Minibinder design against a bacterial YbjN domain-containing protein

The target is a bacterial YbjN domain-containing protein, possibly shown here as a single domain. The site lies mostly on a set of strands and their connecting loops, with a helix at one edge. It mixes aromatic and aliphatic side chains with polar groups and several lysines.

Target sequence: MSVARDPTSLARIQGDVQPVTDDSLKATLDGMGYEPKKLSKGFLISIKRDSWTYYIQLVLSSDSSKLGFNSNLGAVESPEAVTAEQWKKLLVSNEDIDPSFFYFDESHKKLYLHRSLDNRSLSASFLRQQIDNFCANIKSTGDLWKFTK

Starting binder, a 93-residue minibinder: EEEEDEMSEEEEKKYLRLLKRVVRRLYRKHKKKLKGMSIEEMMDEIMVEMMAESFDGPEDEGYDYEDYPLPPKPLSKRFLKKFRKILEEVISE

All structures and effects described here come from computational prediction and may differ from real binding.

The binder initially meets the target mainly through its second helix and the long loop that follows. Each step mutates the best design so far and is compared with it.

Step 1. Together, M47Q, F55G and P74S are predicted to be very harmful, and the starting design stays. No reliable pose emerges for the variant. In the original helix, Phe55 rests against target Leu39, Leu44, Gln57, Asn70, Ser71 and Tyr112, while Met47 only grazes target Tyr55. The loop's Pro74 lies against target Trp52. Losing the phenyl ring to a helix-destabilizing glycine is a plausible cause, but the three mutations cannot be separated.

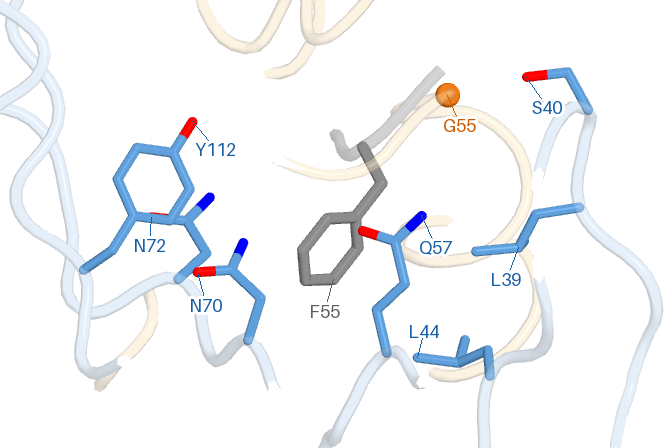
F55G with target Leu39, Leu44, Gln57 and Tyr112, showing the old side chain in gray, the new in orange and target residues in blue. Throughout, dashed lines are the polar contacts of just the one model drawn; a bond that most other predictions lack is treated as absent in the text.

Step 2. M51Y is predicted to be harmless but brings no gain, so it is not kept. The helix's Met51 touches target Leu44 and Tyr55, whereas tyrosine touches only Tyr55. Binder Glu49 and Tyr65 also stop packing against target Lys37 and Lys110, respectively. Either bulky side chain seems adequate here.

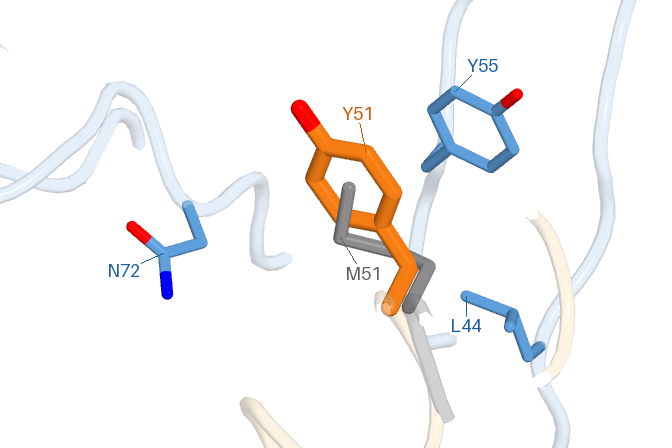
M51Y with target Leu44, Tyr55 and Asn72.

Step 3. P74R is predicted to strengthen binding and is carried forward. Arginine lies against target Trp52 as proline did, but the surrounding loop gains contacts. Binder Leu70 meets target Gly74, binder Pro71 meets target Tyr55, and binder Lys73 forms a backbone-to-backbone hydrogen bond with target Thr53. Removing the rigid proline may let the loop settle along the target strand.

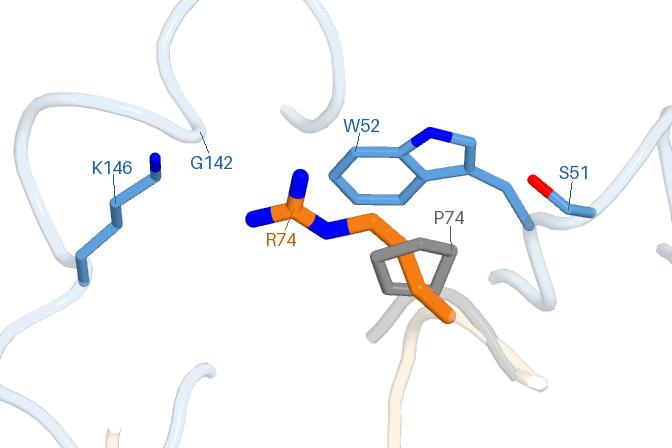
P74R with target Ser51, Trp52, Gly142 and Lys146.

Step 4. K73Q gives a further predicted gain and joins the best design so far. Glutamine preserves this loop position's contact with target Trp52 and its hydrogen bonds to the Thr53 and Asn72 backbones. It gives up target Leu73 and Trp145, but lies against Tyr55 and adds hydrogen bonds to the Tyr55 backbone and Ser71. Next door, binder Arg74 gains a salt bridge with target Asp143. A neutral amide can both donate and accept hydrogen bonds, which probably suits this spot better than a charged amine.

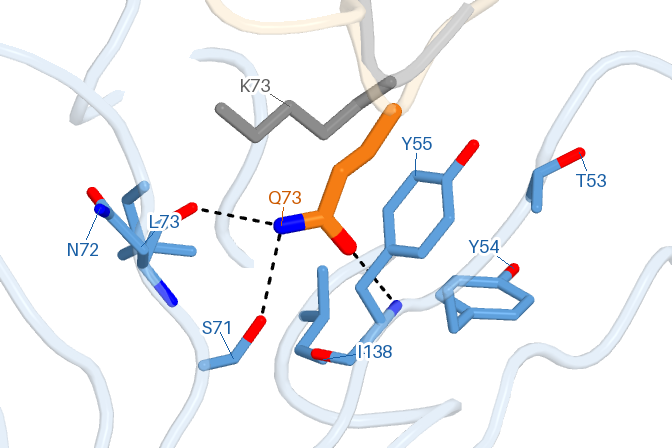
K73Q with target Thr53, Tyr55, Ser71 and Asn72.

Step 5. E66D leaves predicted binding about the same and is set aside. The loop's Glu66 packs against target Lys109 and forms a salt bridge with it, while the shorter aspartate only brushes target Ser107, His108 and Lys110. That ion pair appears to contribute little.

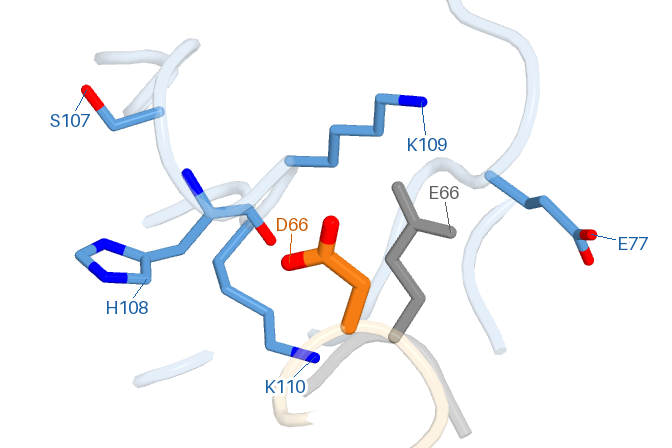
E66D with target Ser107, His108, Lys109 and Lys110.

Step 6. Y65Q is predicted to be neutral and is not adopted. Tyr65, in the binder loop, leans on target His108 and Lys110. Glutamine still packs against His108 and forms hydrogen bonds with both residues, so polar contacts may compensate for the missing ring.

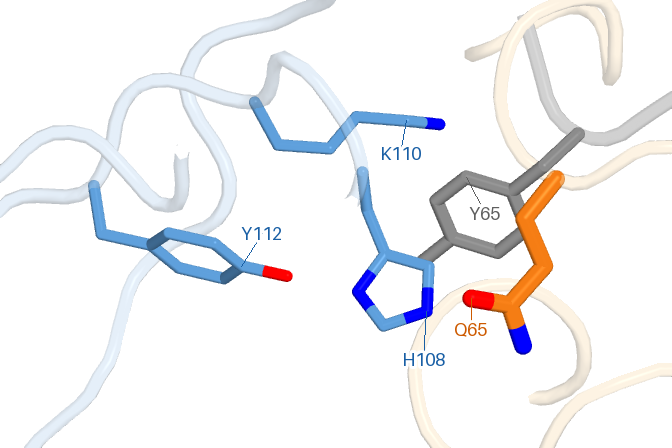
Y65Q with target His108, Lys110 and Tyr112.

Step 7. The combination of E66D, Q73P and L75N is predicted to impair binding and is discarded. Pro73 retains the contact with target Trp52 and the backbone bond to Thr53, and touches Trp145, but loses glutamine's hydrogen bonds to Tyr55, Ser71 and Asn72. Binder Asn75 keeps leucine's backbone bond to target Ser51 and adds a hydrogen bond to Thr53. Since E66D alone made little difference, the lost glutamine network is the likeliest explanation, though L75N cannot be excluded.

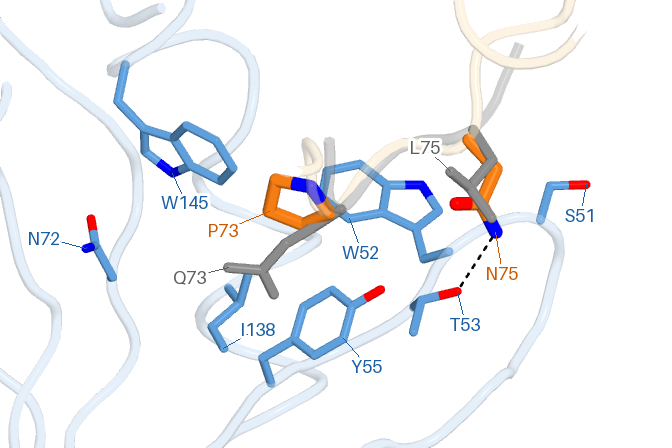
Q73P and L75N with target Ser51, Trp52, Thr53, Tyr55 and Asn72.

Step 8. A52D brings a large predicted loss and is dropped. The helix's Ala52 sits against target Lys37. Aspartate instead contacts target Leu39 and hydrogen-bonds to Ser40, the partners of binder Asp56 one turn along. Binder Ser54 gains backbone hydrogen bonds with target Asn72 and Tyr112, but the salt bridges from binder Asp44 to target Lys48 and binder Glu49 to target Lys37 disappear. This suggests that the helix shifts to accommodate a charged group where a methyl fitted.

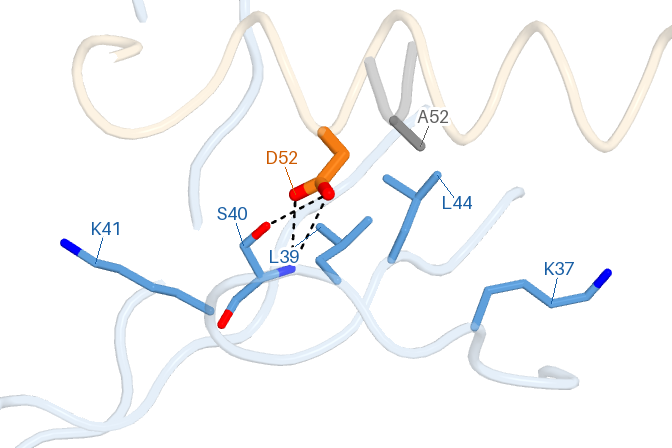
A52D with target Lys37, Leu39, Ser40 and Leu44.

Step 9. A52Y is predicted to weaken binding, so alanine remains. Tyrosine keeps the contact with target Lys37, reaches Leu39 and Leu44, and hydrogen-bonds to the Lys38 backbone. These added contacts do not explain the loss. Taken with the aspartate result, it suggests that the helix sits best with a small side chain here.

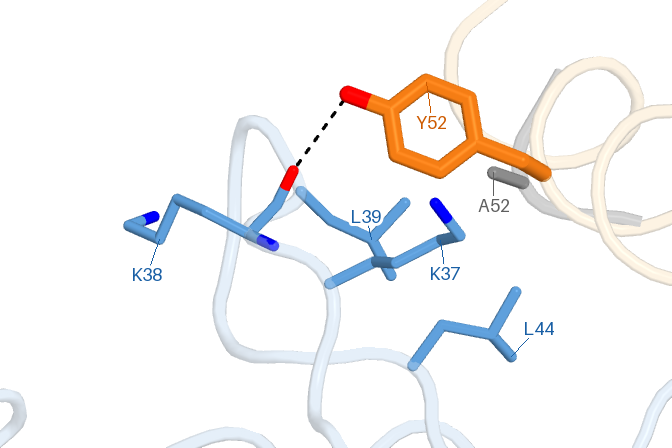
A52Y with target Lys37, Lys38, Leu39 and Leu44.

Step 10. D56F is predicted to be harmful and is not retained. The helix's Asp56 rests on target Leu39 and Ser40, hydrogen-bonding to both the serine and its backbone. Phenylalanine cannot make those bonds and merely skims target Gln57. Binder Phe55 gains a contact with target Ser71, but this apparently does not replace the polar anchor.

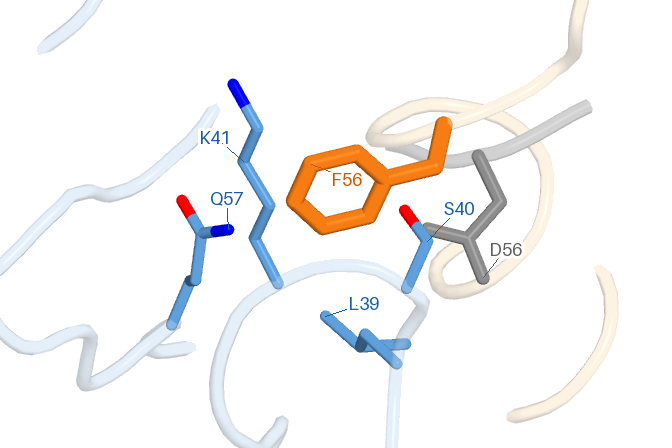
D56F with target Leu39, Ser40, Lys41 and Gln57.

Step 11. With R74K, predicted binding hardly changes, and arginine stays. Lysine still lies against target Trp52. It loses the salt bridge to target Asp143 but also avoids the nearby positive charge of Lys146. These effects may cancel, or both may be minor.

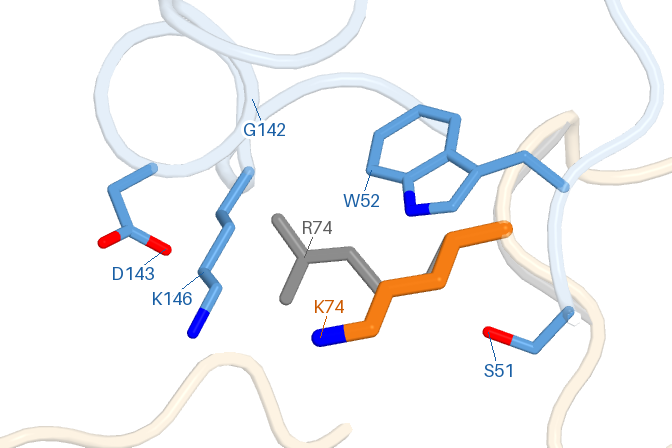
R74K with target Trp52, Asp143 and Lys146.

Step 12. E1S, E4W and E59D are together predicted to be harmless, with no advantage, and are left out. None of these loop glutamates holds a steady target contact, and among the replacements only Ser1 finds one, hydrogen-bonding to the backbone of target Thr148. Binder Glu3 and Glu6 engage target Lys146, while binder Arg74 moves away from it and from Asp143. The rearrangement seems to matter little overall.

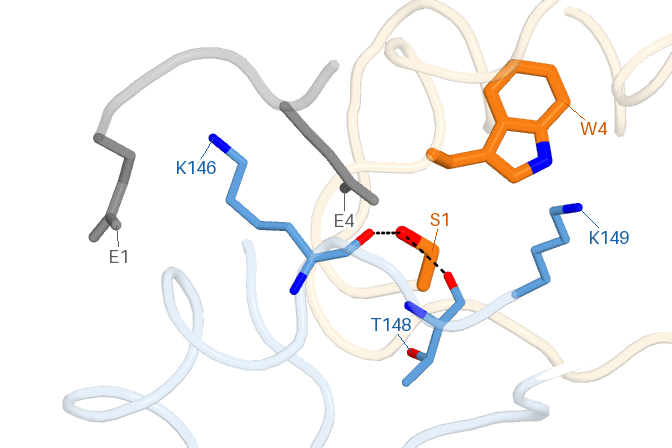
E1S and E4W with target Lys146, Thr148 and Lys149, the old binder overlaid on the new pose.

Step 13. E2D, M51Y and L75Q are jointly predicted to improve binding, and all three enter the best design so far. Near the binder's N terminus, Asp2 loses glutamate's faint contact with target Lys146. Tyr51 again keeps target Tyr55 and gives up Leu44. In the loop, Gln75 preserves the backbone bond to target Ser51 and adds hydrogen bonds to Thr53 and Tyr55, which leucine's side chain cannot make. Binder Leu70 moves from target Gly74 to Asn72, and binder Pro71 leaves target Tyr55. M51Y was neutral in an earlier design, so Gln75 is the likeliest contributor, although its effect is not isolated.

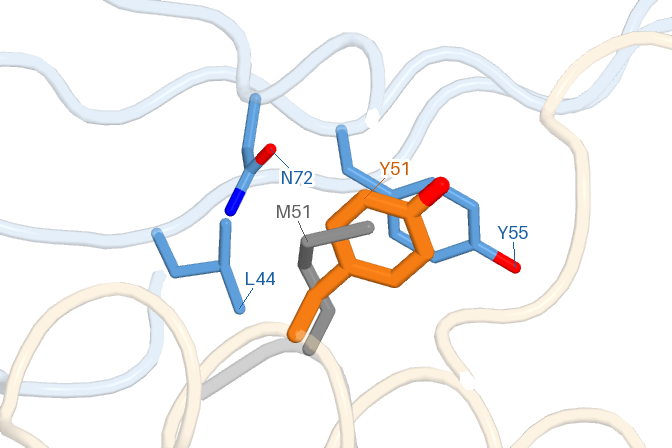
M51Y with target Leu44, Tyr55 and Asn72.

Step 14. S54D yields neither a predicted gain nor a loss, and serine is kept. Both residues hydrogen-bond from the helix to target Asn72, and aspartate adds a salt bridge to target Lys110. Binder Met47 gains a contact with target Tyr55, while binder Phe55 loses target Ser71. The extra ion pair may simply offset the cost of removing water from the charges.

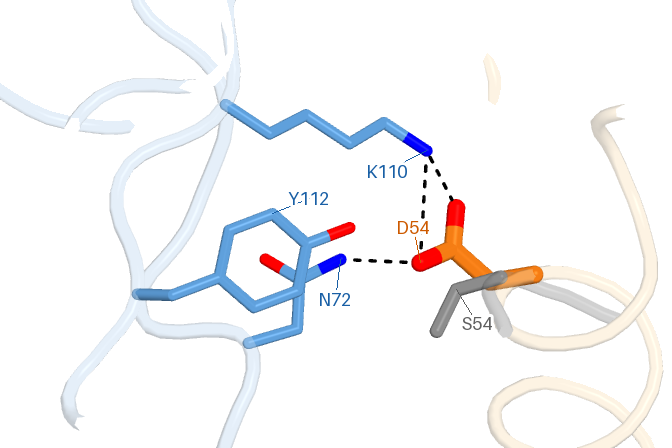
S54D with target Asn72, Lys110 and Tyr112.

Step 15. E6M is predicted to have no appreciable effect and is passed over. Neither side chain at this N-terminal position stays in contact with the target, which probably explains the indifference.

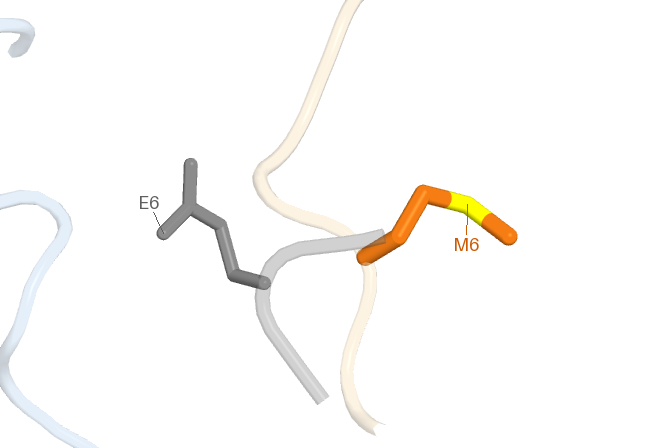
E6M, with the old binder overlaid on the new pose and no target residue near enough to draw.

Step 16. Combining E4D, S54T and Y65W is predicted to be neutral, so the best design so far stands. Binder Asp4 loses glutamate's salt bridge with target Lys146, while Thr54 maintains the hydrogen bond to target Asn72. Binder Trp65 trades tyrosine's packing on target His108 and Lys110 for a backbone hydrogen bond with Lys110, and binder Tyr51 now reaches target Asn72. These positions appear tolerant, though opposing effects could be hidden.

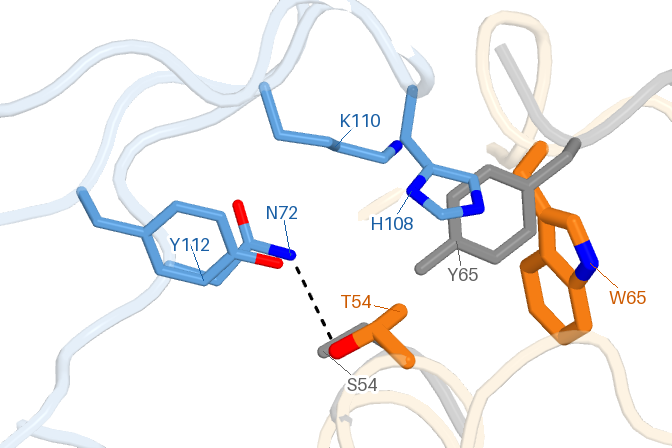
Y65W and S54T with target Asn72, His108, Lys110 and Tyr112.

Step 17. E6G is predicted to leave binding essentially unchanged and is not kept. Glutamate has no lasting target contact, and glycine only grazes target Lys149. As with methionine, the side chain here seems unimportant.

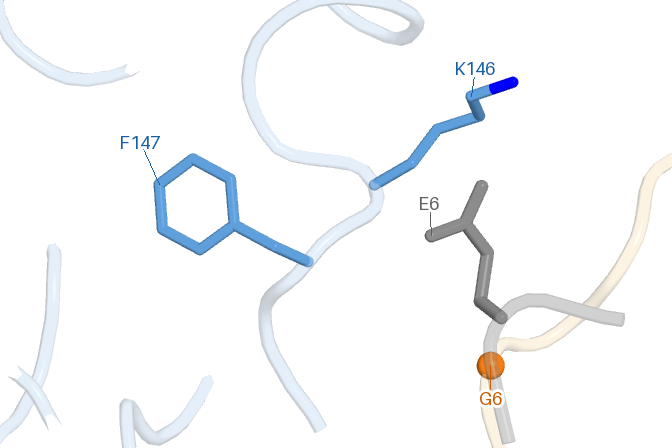
E6G with target Lys146 and Phe147.

Step 18. F55I, Y65D and E66D together are predicted to be harmless, but offer no gain and are not adopted. Binder Ile55 holds only target Leu39 and Gln57 from phenylalanine's broad patch. The two loop aspartates give up the packing on target His108 and Lys110 and the salt bridge to Lys109, and binder Ser54 loses its bond to target Asn72. The contacts do not explain why so much can go at so little cost. A smaller hydrophobic residue may suffice at position 55.

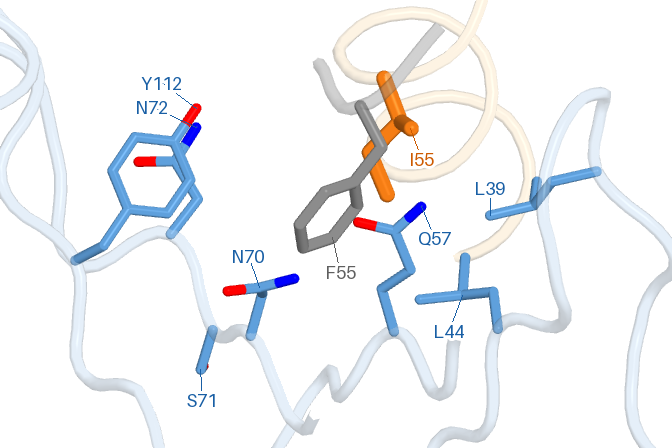
F55I with target Leu39, Leu44, Gln57, Asn70 and Tyr112.

The best design overall comes from step 13 and carries E2D, M51Y, K73Q, P74R and L75Q. It shows a large predicted gain over the start, and its interface is modelled with confidence.

Final binder: EDEEDEMSEEEEKKYLRLLKRVVRRLYRKHKKKLKGMSIEEMMDEIMVEMYAESFDGPEDEGYDYEDYPLPPQRQSKRFLKKFRKILEEVISE

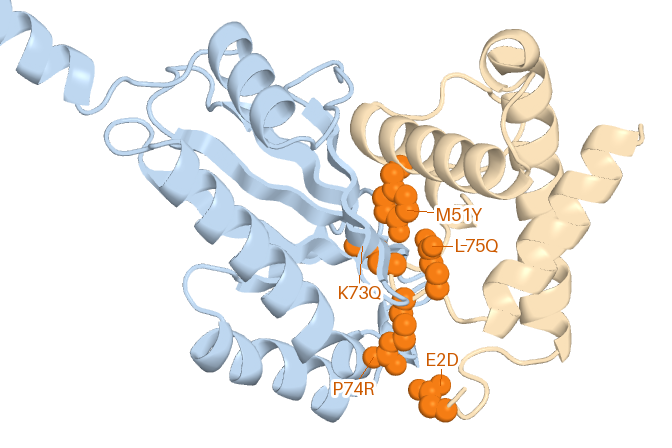
The final complex, with the target in pale blue, the binder in pale orange and side chains that differ from the start as orange spheres.

Against this target, the predictions favor a binder loop that runs along target Ser51 to Tyr55 and makes hydrogen bonds there. Glutamine at binder position 73 is well supported, reaching target Tyr55, Ser71 and Asn72. Arginine or lysine at 74 does better than proline beside target Trp52. Glutamine at 75 probably helps through target Thr53 and Tyr55.

On the binder helix, the predictions favor a small Ala52 against target Lys37 and a hydrogen-bonding Asp56 at target Ser40. Position 55 suits a hydrophobic side chain over target Leu39 and Gln57, position 51 takes methionine or tyrosine, and position 54 accepts small polar residues. Binder positions 65 and 66 and the N terminus are permissive, and their salt bridges show little predicted value.

The changes to avoid are aspartate or tyrosine at 52 and phenylalanine at 56. Glycine at 55 and proline at 73 are also suspect, though each appears only alongside other mutations.